The site considered here, on a MOSC domain-containing protein from Eubacteriales, poses a mixed chemical problem. Nonpolar side chains on its strands lie among acidic, basic and polar groups, so an antibody Fv must cover the former without leaving the latter buried and unpaired. Every structure and outcome below is computed, not measured.

Target: MWIVQGISKKKDDVWKNHQEIFLQTSKDENISLITSKGYDSLTQDIIKGFCHFKFKANFVIKGIDLEKITINTLLTIGDAVIKITEIEKKCHQQCPAFTKNHSCTLGQQIFFGKVVQEGLVKKGAKVNI

Starting Fv: VH: DVQLQESGPSLVKPSQTLSLTCSVTGDSIQSKHVSWIRKFPGNRLEYMGYVSARGFAKYNPSLKSRISITRDTSKNQYYLDLNSVTTEDTATYYCANGILFYWGQGTLVTVSA VL: DIVLTQSPATLSVTPGNSVSLSCRASQSIGDFLHWYQQKSHESPRLLIKFANILDSGIPSRFSGSGSGTDFTLSINSVETEDFGMYFCQQLYSTNRTFGGGTKLEIK

Numbering is sequential along each chain. Each variant is compared with the template, the best design so far.

The first variant combines heavy-chain A53P and F56Y. A53 has no steady contact, while F56 rests against target F22. The pair is predicted to enhance affinity and becomes the template. Y56 keeps F22, adds target L120, and hydrogen-bonds to target D79 and the L120 backbone; P53 grazes D79. The new hydroxyl plausibly helps, though proline may also stiffen the loop.

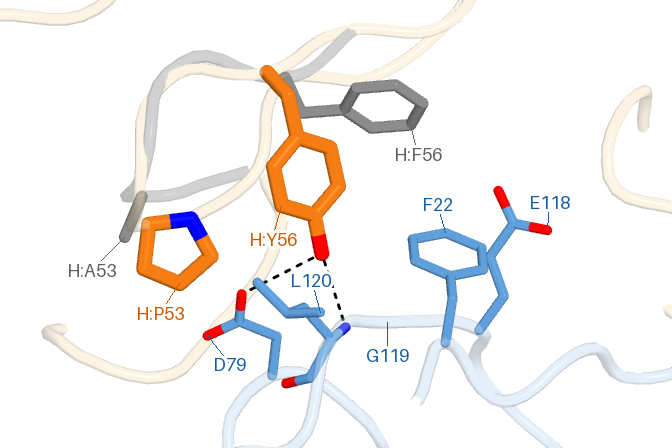
Heavy-chain F56Y and A53P near target F22, D79 and L120, with old side chains gray, new ones orange and target residues blue. Throughout, dashed lines are the polar contacts of just the one model drawn; the text follows the consensus of the predictions, so the two can differ.

Next come heavy-chain Y56L and I99Y with light-chain Y92R. Besides removing Y56, these replace I99, which touches target V116 and Q117, and Y92, which engages target T25, S26 and E29. The expectation is that binding weakens greatly. No reliable complex emerges, so the cause is uncertain, although leucine cannot supply tyrosine's side-chain hydrogen bonds.

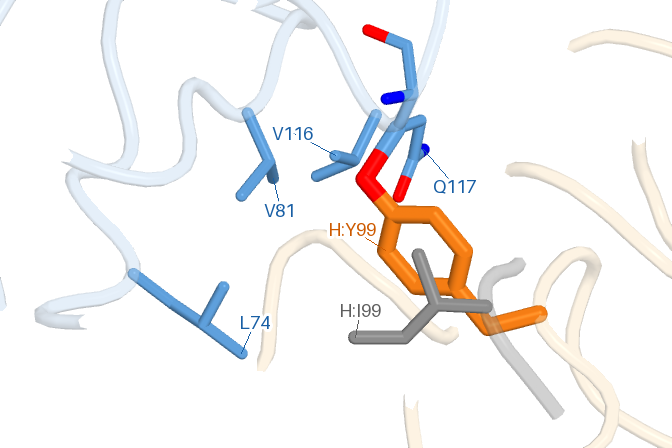
Heavy-chain I99Y beside target L74, V81, V116 and Q117.

Light-chain F32W, F50K and Y92L alter Y92 and two phenylalanines: F32 lies against target K114 and V116, and F50 against target L74, K83 and V116. Here modelled affinity falls sharply, and the binder has no dependable placement. Lysine may be ill suited to a nonpolar patch beside another lysine.

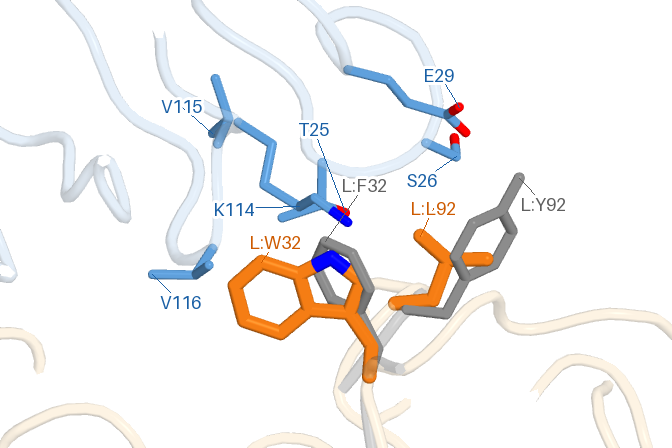
Light-chain F32W and Y92L, laid onto the template's pose, near target T25, S26, K114 and V116.

Light-chain F50L, L91Y and Y92P change F50 and Y92 along with L91, which brushes target T25 and V116. This variant is predicted to associate far less readily than the template. Its arrangement is unresolved, but lost ring surface or a loop constrained by proline could contribute.

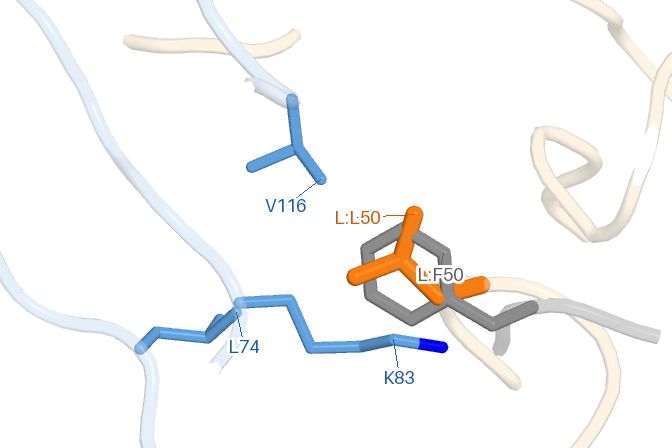
Light-chain F50L beside target L74, K83 and V116.

Heavy-chain F101L accompanies light-chain F50S and T94Y. F101 shares target L74 with F50, and T94 hydrogen-bonds to target E118. The computed effect is a large reduction in binding, again without a trustworthy structure. Removing both rings from L74 may leave it poorly covered.

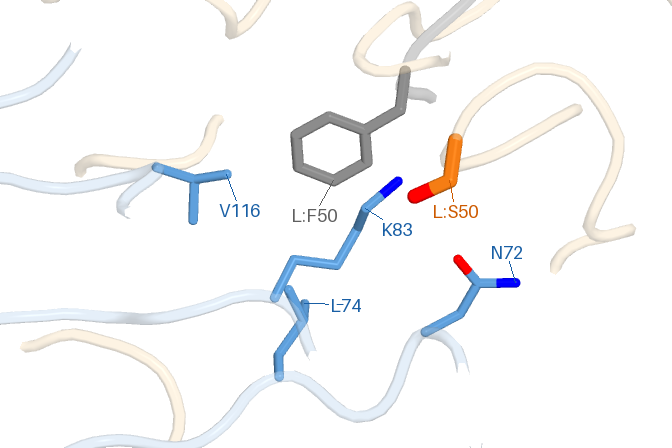
Light-chain F50S beside target N72, L74, K83 and V116.

Heavy-chain S52A joins light-chain F50I and R96T. S52 has no steady partner, R96 only skims target V116, and F50 spans its usual patch. The set is predicted to reduce affinity greatly, and no binding geometry is established. Since the other two residues touch so little, suspicion falls on the loss of F50, though they could support loop shape.

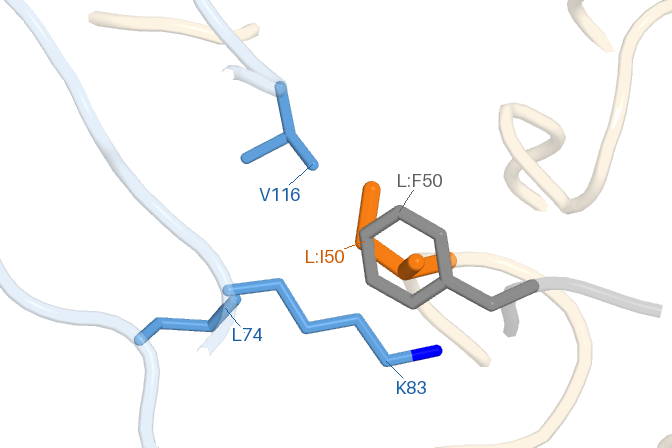
Light-chain F50I beside target L74, K83 and V116.

Heavy-chain K58R and I99L are tried with light-chain F32N. K58 forms a salt bridge with target E118, I99 meets target V116 and Q117, and F32 meets target K114 and V116. The expectation is that binding strengthens, and all three edits enter the template. R58 keeps the salt bridge, and N32 hydrogen-bonds to K114. L99 additionally reaches target V81 and bonds to Q117 through its backbone. Leucine's different branching may fit better, but no edit is isolated.

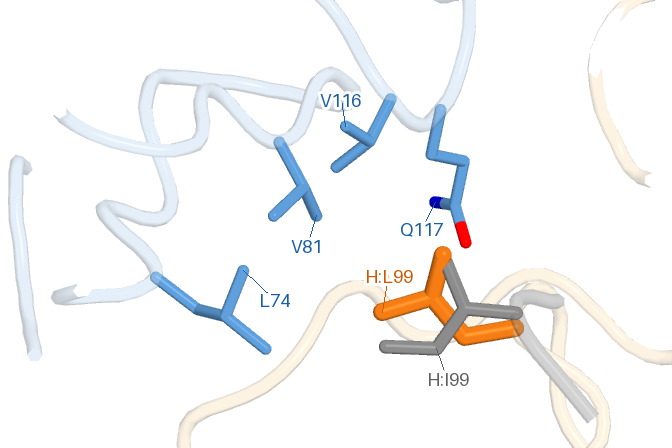
Heavy-chain I99L beside target L74, V81, V116 and Q117.

Light-chain N32F, L91F and Y92L follow. N32 bonds to target K114, L91 grazes target T25 and V116, and Y92 touches target S26 while its backbone bonds to T25. Modelled affinity rises, making this the template. The restored F32 now lies across target T25, S26, K27 and V116, and F91 settles against V116. L92 keeps the backbone bond and adds K27. Broader coverage of this loop probably outweighs the loss of contacts with K114 and of heavy-chain L99's contact with V116. Y92L also appeared in a much poorer variant, a reminder that an edit is judged with its companions.

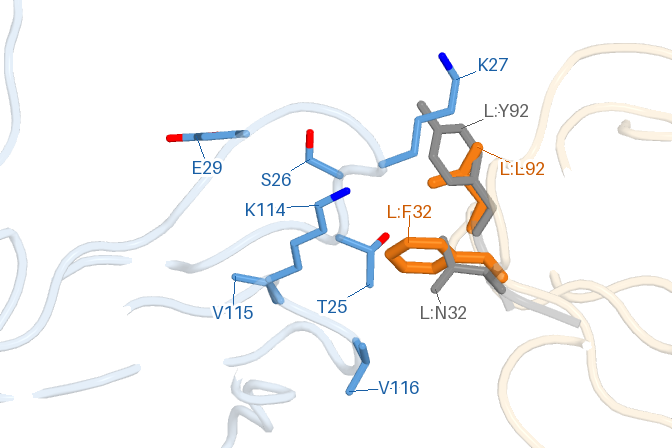
Light-chain N32F and Y92L near target T25, S26, K27 and V116.

Heavy-chain Q30E changes a residue with no steady contact, while light-chain F50L replaces the ring over target L74, K83 and V116. The variant is predicted to associate less readily. E30 scarcely reaches target K126, and L50 retains only K83. Leucine appears too small to span the patch.

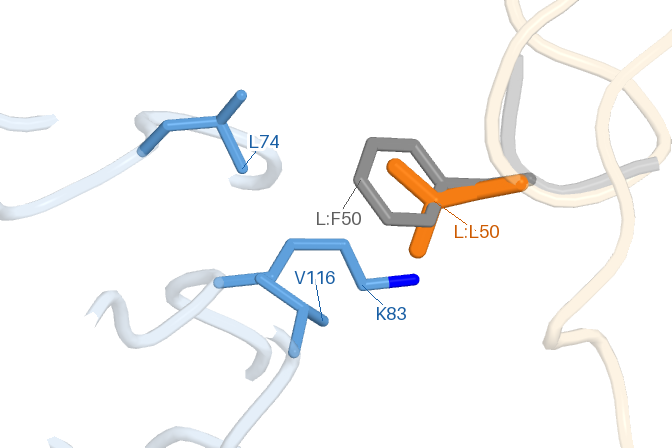
Light-chain F50L with target L74, K83 and V116.

Heavy-chain H33Y is paired with another edit to that ring, light-chain F50Y. H33 touches target Q117 and bonds to the target E118 backbone. The computed effect is reduced binding. Both tyrosines keep the old contacts, and Y33 adds target D79, but heavy-chain Y56 loses its hydrogen bonds and its hold on target L120. The larger residue at 33 may displace it.

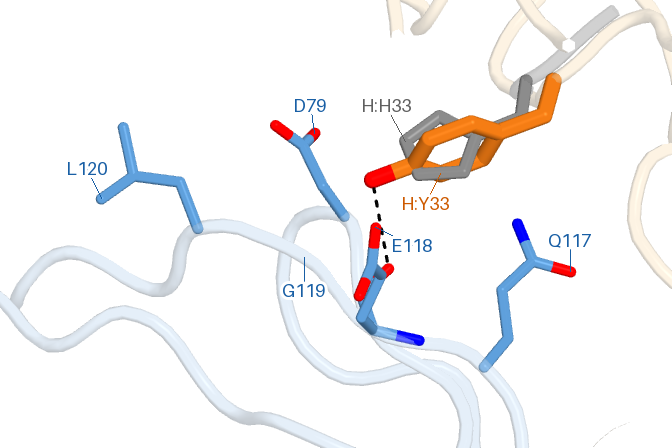
Heavy-chain H33Y near target D79, Q117, E118 and L120.

Heavy-chain I29A, R54Q and F101V come next. I29 by now has no steady contact, R54 forms a salt bridge with target D79, and F101 touches target L74. Together they are predicted to reduce affinity. Q54 still hydrogen-bonds to D79 and A29 makes glancing contacts, but V101 loses L74. Despite some new contacts elsewhere, heavy-chain H33 and Y56 lose hydrogen bonds. These losses may matter more than the missing charge.

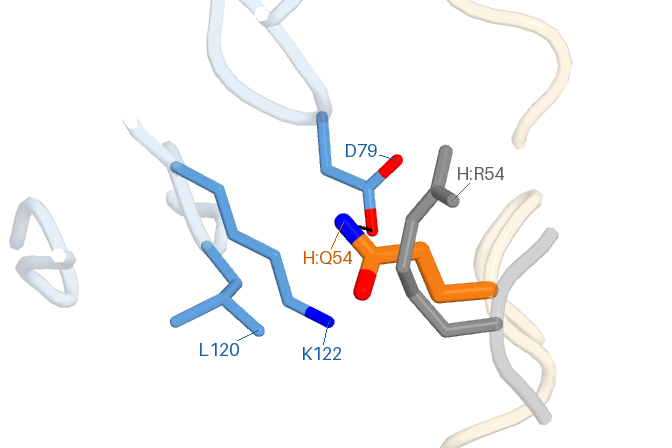
Heavy-chain R54Q near target D79, L120 and K122.

In light-chain I29Q, F91V and L92N, the outgoing I29 grazes target K27, F91 covers target V116, and L92 holds target T25 through K27. The expectation is much weaker binding. Q29 and V91 find no steady partner, N92 hardly touches the loop, and light-chain F32 leaves it for target K114. The cluster around the loop seems to depend on nonpolar bulk.

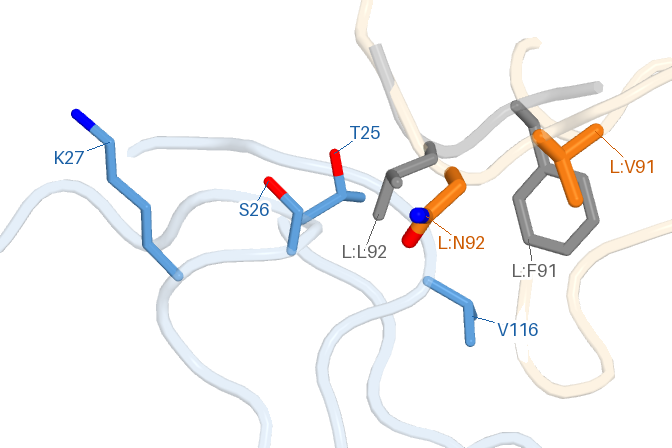
Light-chain L92N and F91V near target T25, S26, K27 and V116.

Heavy-chain I29W and R54H revisit the unengaged I29 and the salt bridge to target D79. Modelled affinity stays about the same, and the template is retained. W29 remains unengaged, while H54 hydrogen-bonds to D79. A hydrogen bond can apparently stand in for the ion pair.

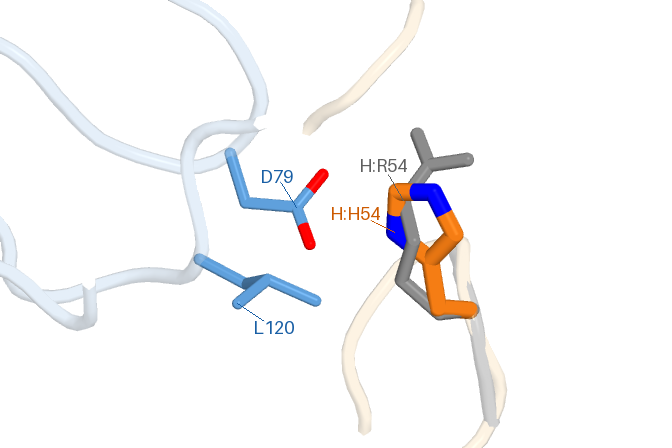
Heavy-chain R54H near target D79 and L120.

Heavy-chain S52H is combined with light-chain D31G and I53V. S52 brushes target D79, D31 pairs with target K83, and I53 rests on target N72. This variant is predicted to associate far less readily. H52 presses against D79, but G31 loses the salt bridge and V53 only skims N72. Heavy-chain L99 also loses its bond to target Q117. The shortened light-chain residues probably loosen that edge, although crowding by histidine is possible too.

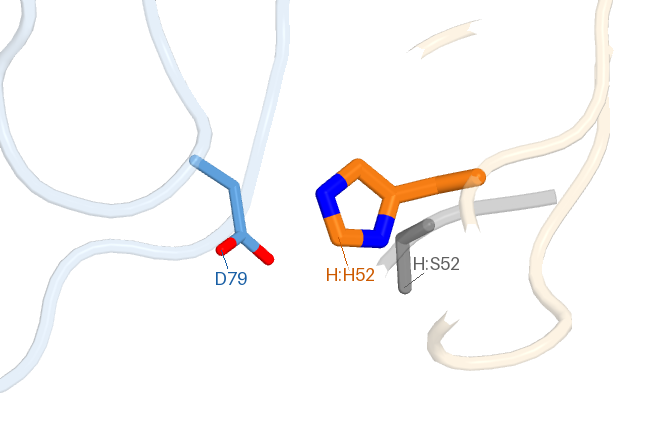
Heavy-chain S52H beside target D79.

Heavy-chain Q30W enlarges a residue with no steady partner, and light-chain L92D puts an acid where leucine meets target T25, S26 and K27. The computed effect is a large drop in binding. W30 reaches target L74 and D92 forms a salt bridge with K27, yet the T25 backbone bond disappears. Heavy-chain Y56 also loses its hydrogen bonds and target F22. The new contacts seem to come at the price of a shifted binder.

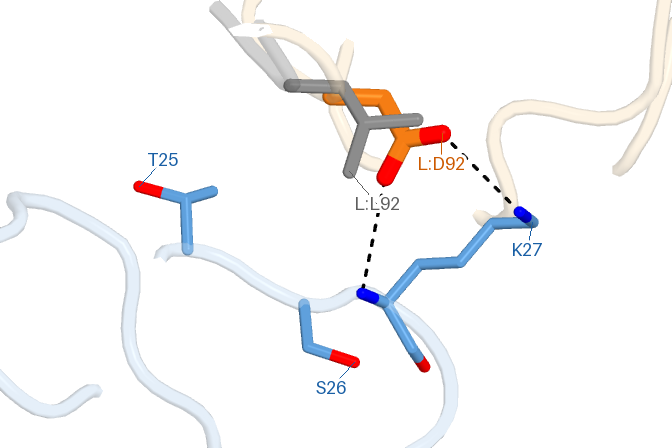
Light-chain L92D near target T25, S26 and K27.

Heavy-chain Y50L replaces a tyrosine that touches and hydrogen-bonds to target E118, and light-chain L92F replaces the leucine on the target's T25 loop. The pair is predicted to reduce affinity greatly. F92 preserves leucine's contacts, whereas L50 loses E118 and only brushes target Q117. Heavy-chain Y56 loses its hydrogen bonds as well. Removal of the Y50 hydroxyl and ring is the likelier cause.

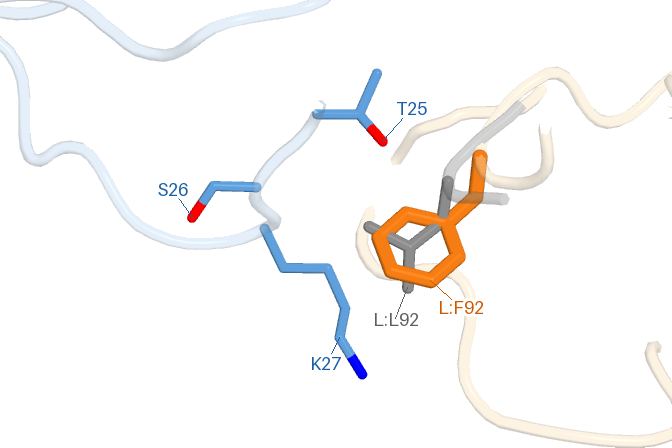
Light-chain L92F near target T25, S26 and K27.

Heavy-chain R58Y, G98D and L99A alter R58, now only lightly touching target F22 and E118, G98, which grazes target Q117, and L99, which contacts target V81 and Q117. The expectation is that binding weakens greatly. Y58 has no steady contact, D98 still only grazes Q117, and A99 keeps just the backbone bond. Lost nonpolar contact and a more negative charge near an acidic site may both contribute.

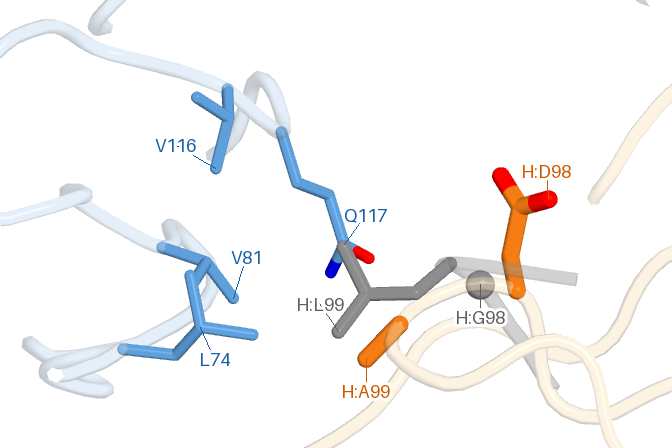
Heavy-chain L99A and G98D near target L74, V81, V116 and Q117.

The best design overall carries heavy-chain A53P, F56Y, K58R and I99L with light-chain L91F and Y92L. Its interface is modelled with confidence, and it is predicted to bind far better than the starting Fv.

Final Fv: VH: DVQLQESGPSLVKPSQTLSLTCSVTGDSIQSKHVSWIRKFPGNRLEYMGYVSPRGYARYNPSLKSRISITRDTSKNQYYLDLNSVTTEDTATYYCANGLLFYWGQGTLVTVSA VL: DIVLTQSPATLSVTPGNSVSLSCRASQSIGDFLHWYQQKSHESPRLLIKFANILDSGIPSRFSGSGSGTDFTLSINSVETEDFGMYFCQQFLSTNRTFGGGTKLEIK

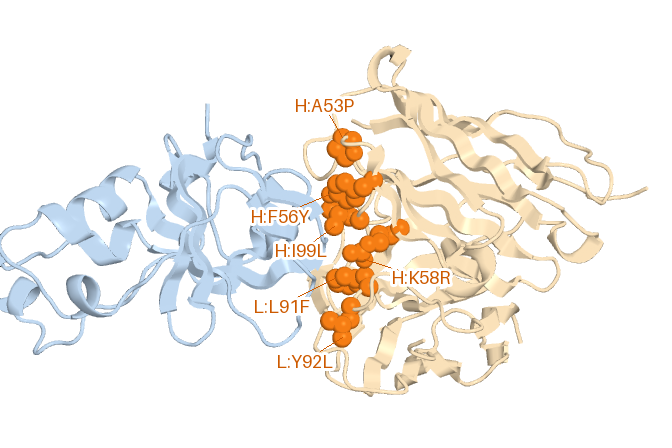
The final complex, with the target pale blue, the binder pale orange and side chains that differ from the start as orange spheres.

The predictions favor broad nonpolar coverage of the target's strands: phenylalanine at light-chain 50 over L74, K83 and V116, phenylalanine at light-chain 91 on V116 and heavy-chain 101 on L74, and leucine at heavy-chain 99 against V81 and Q117. The target's T25 to K27 loop suits light-chain F32 and a bulky, uncharged residue at light-chain 92 that preserves the backbone bond to T25.

Around this core, they favor specific polar partners. Heavy-chain Y56 and a hydrogen-bond donor at heavy-chain 54 serve target D79; heavy-chain H33 and Y50 with light-chain T94 serve target E118; and light-chain D31 pairs with target K83. Because edits came in groups, these preferences remain inferences. The predictions argue against shrinking the aromatic residues, putting small polar side chains at light-chain 92, or adding a contact that pulls heavy-chain Y56 away from its hydrogen bonds.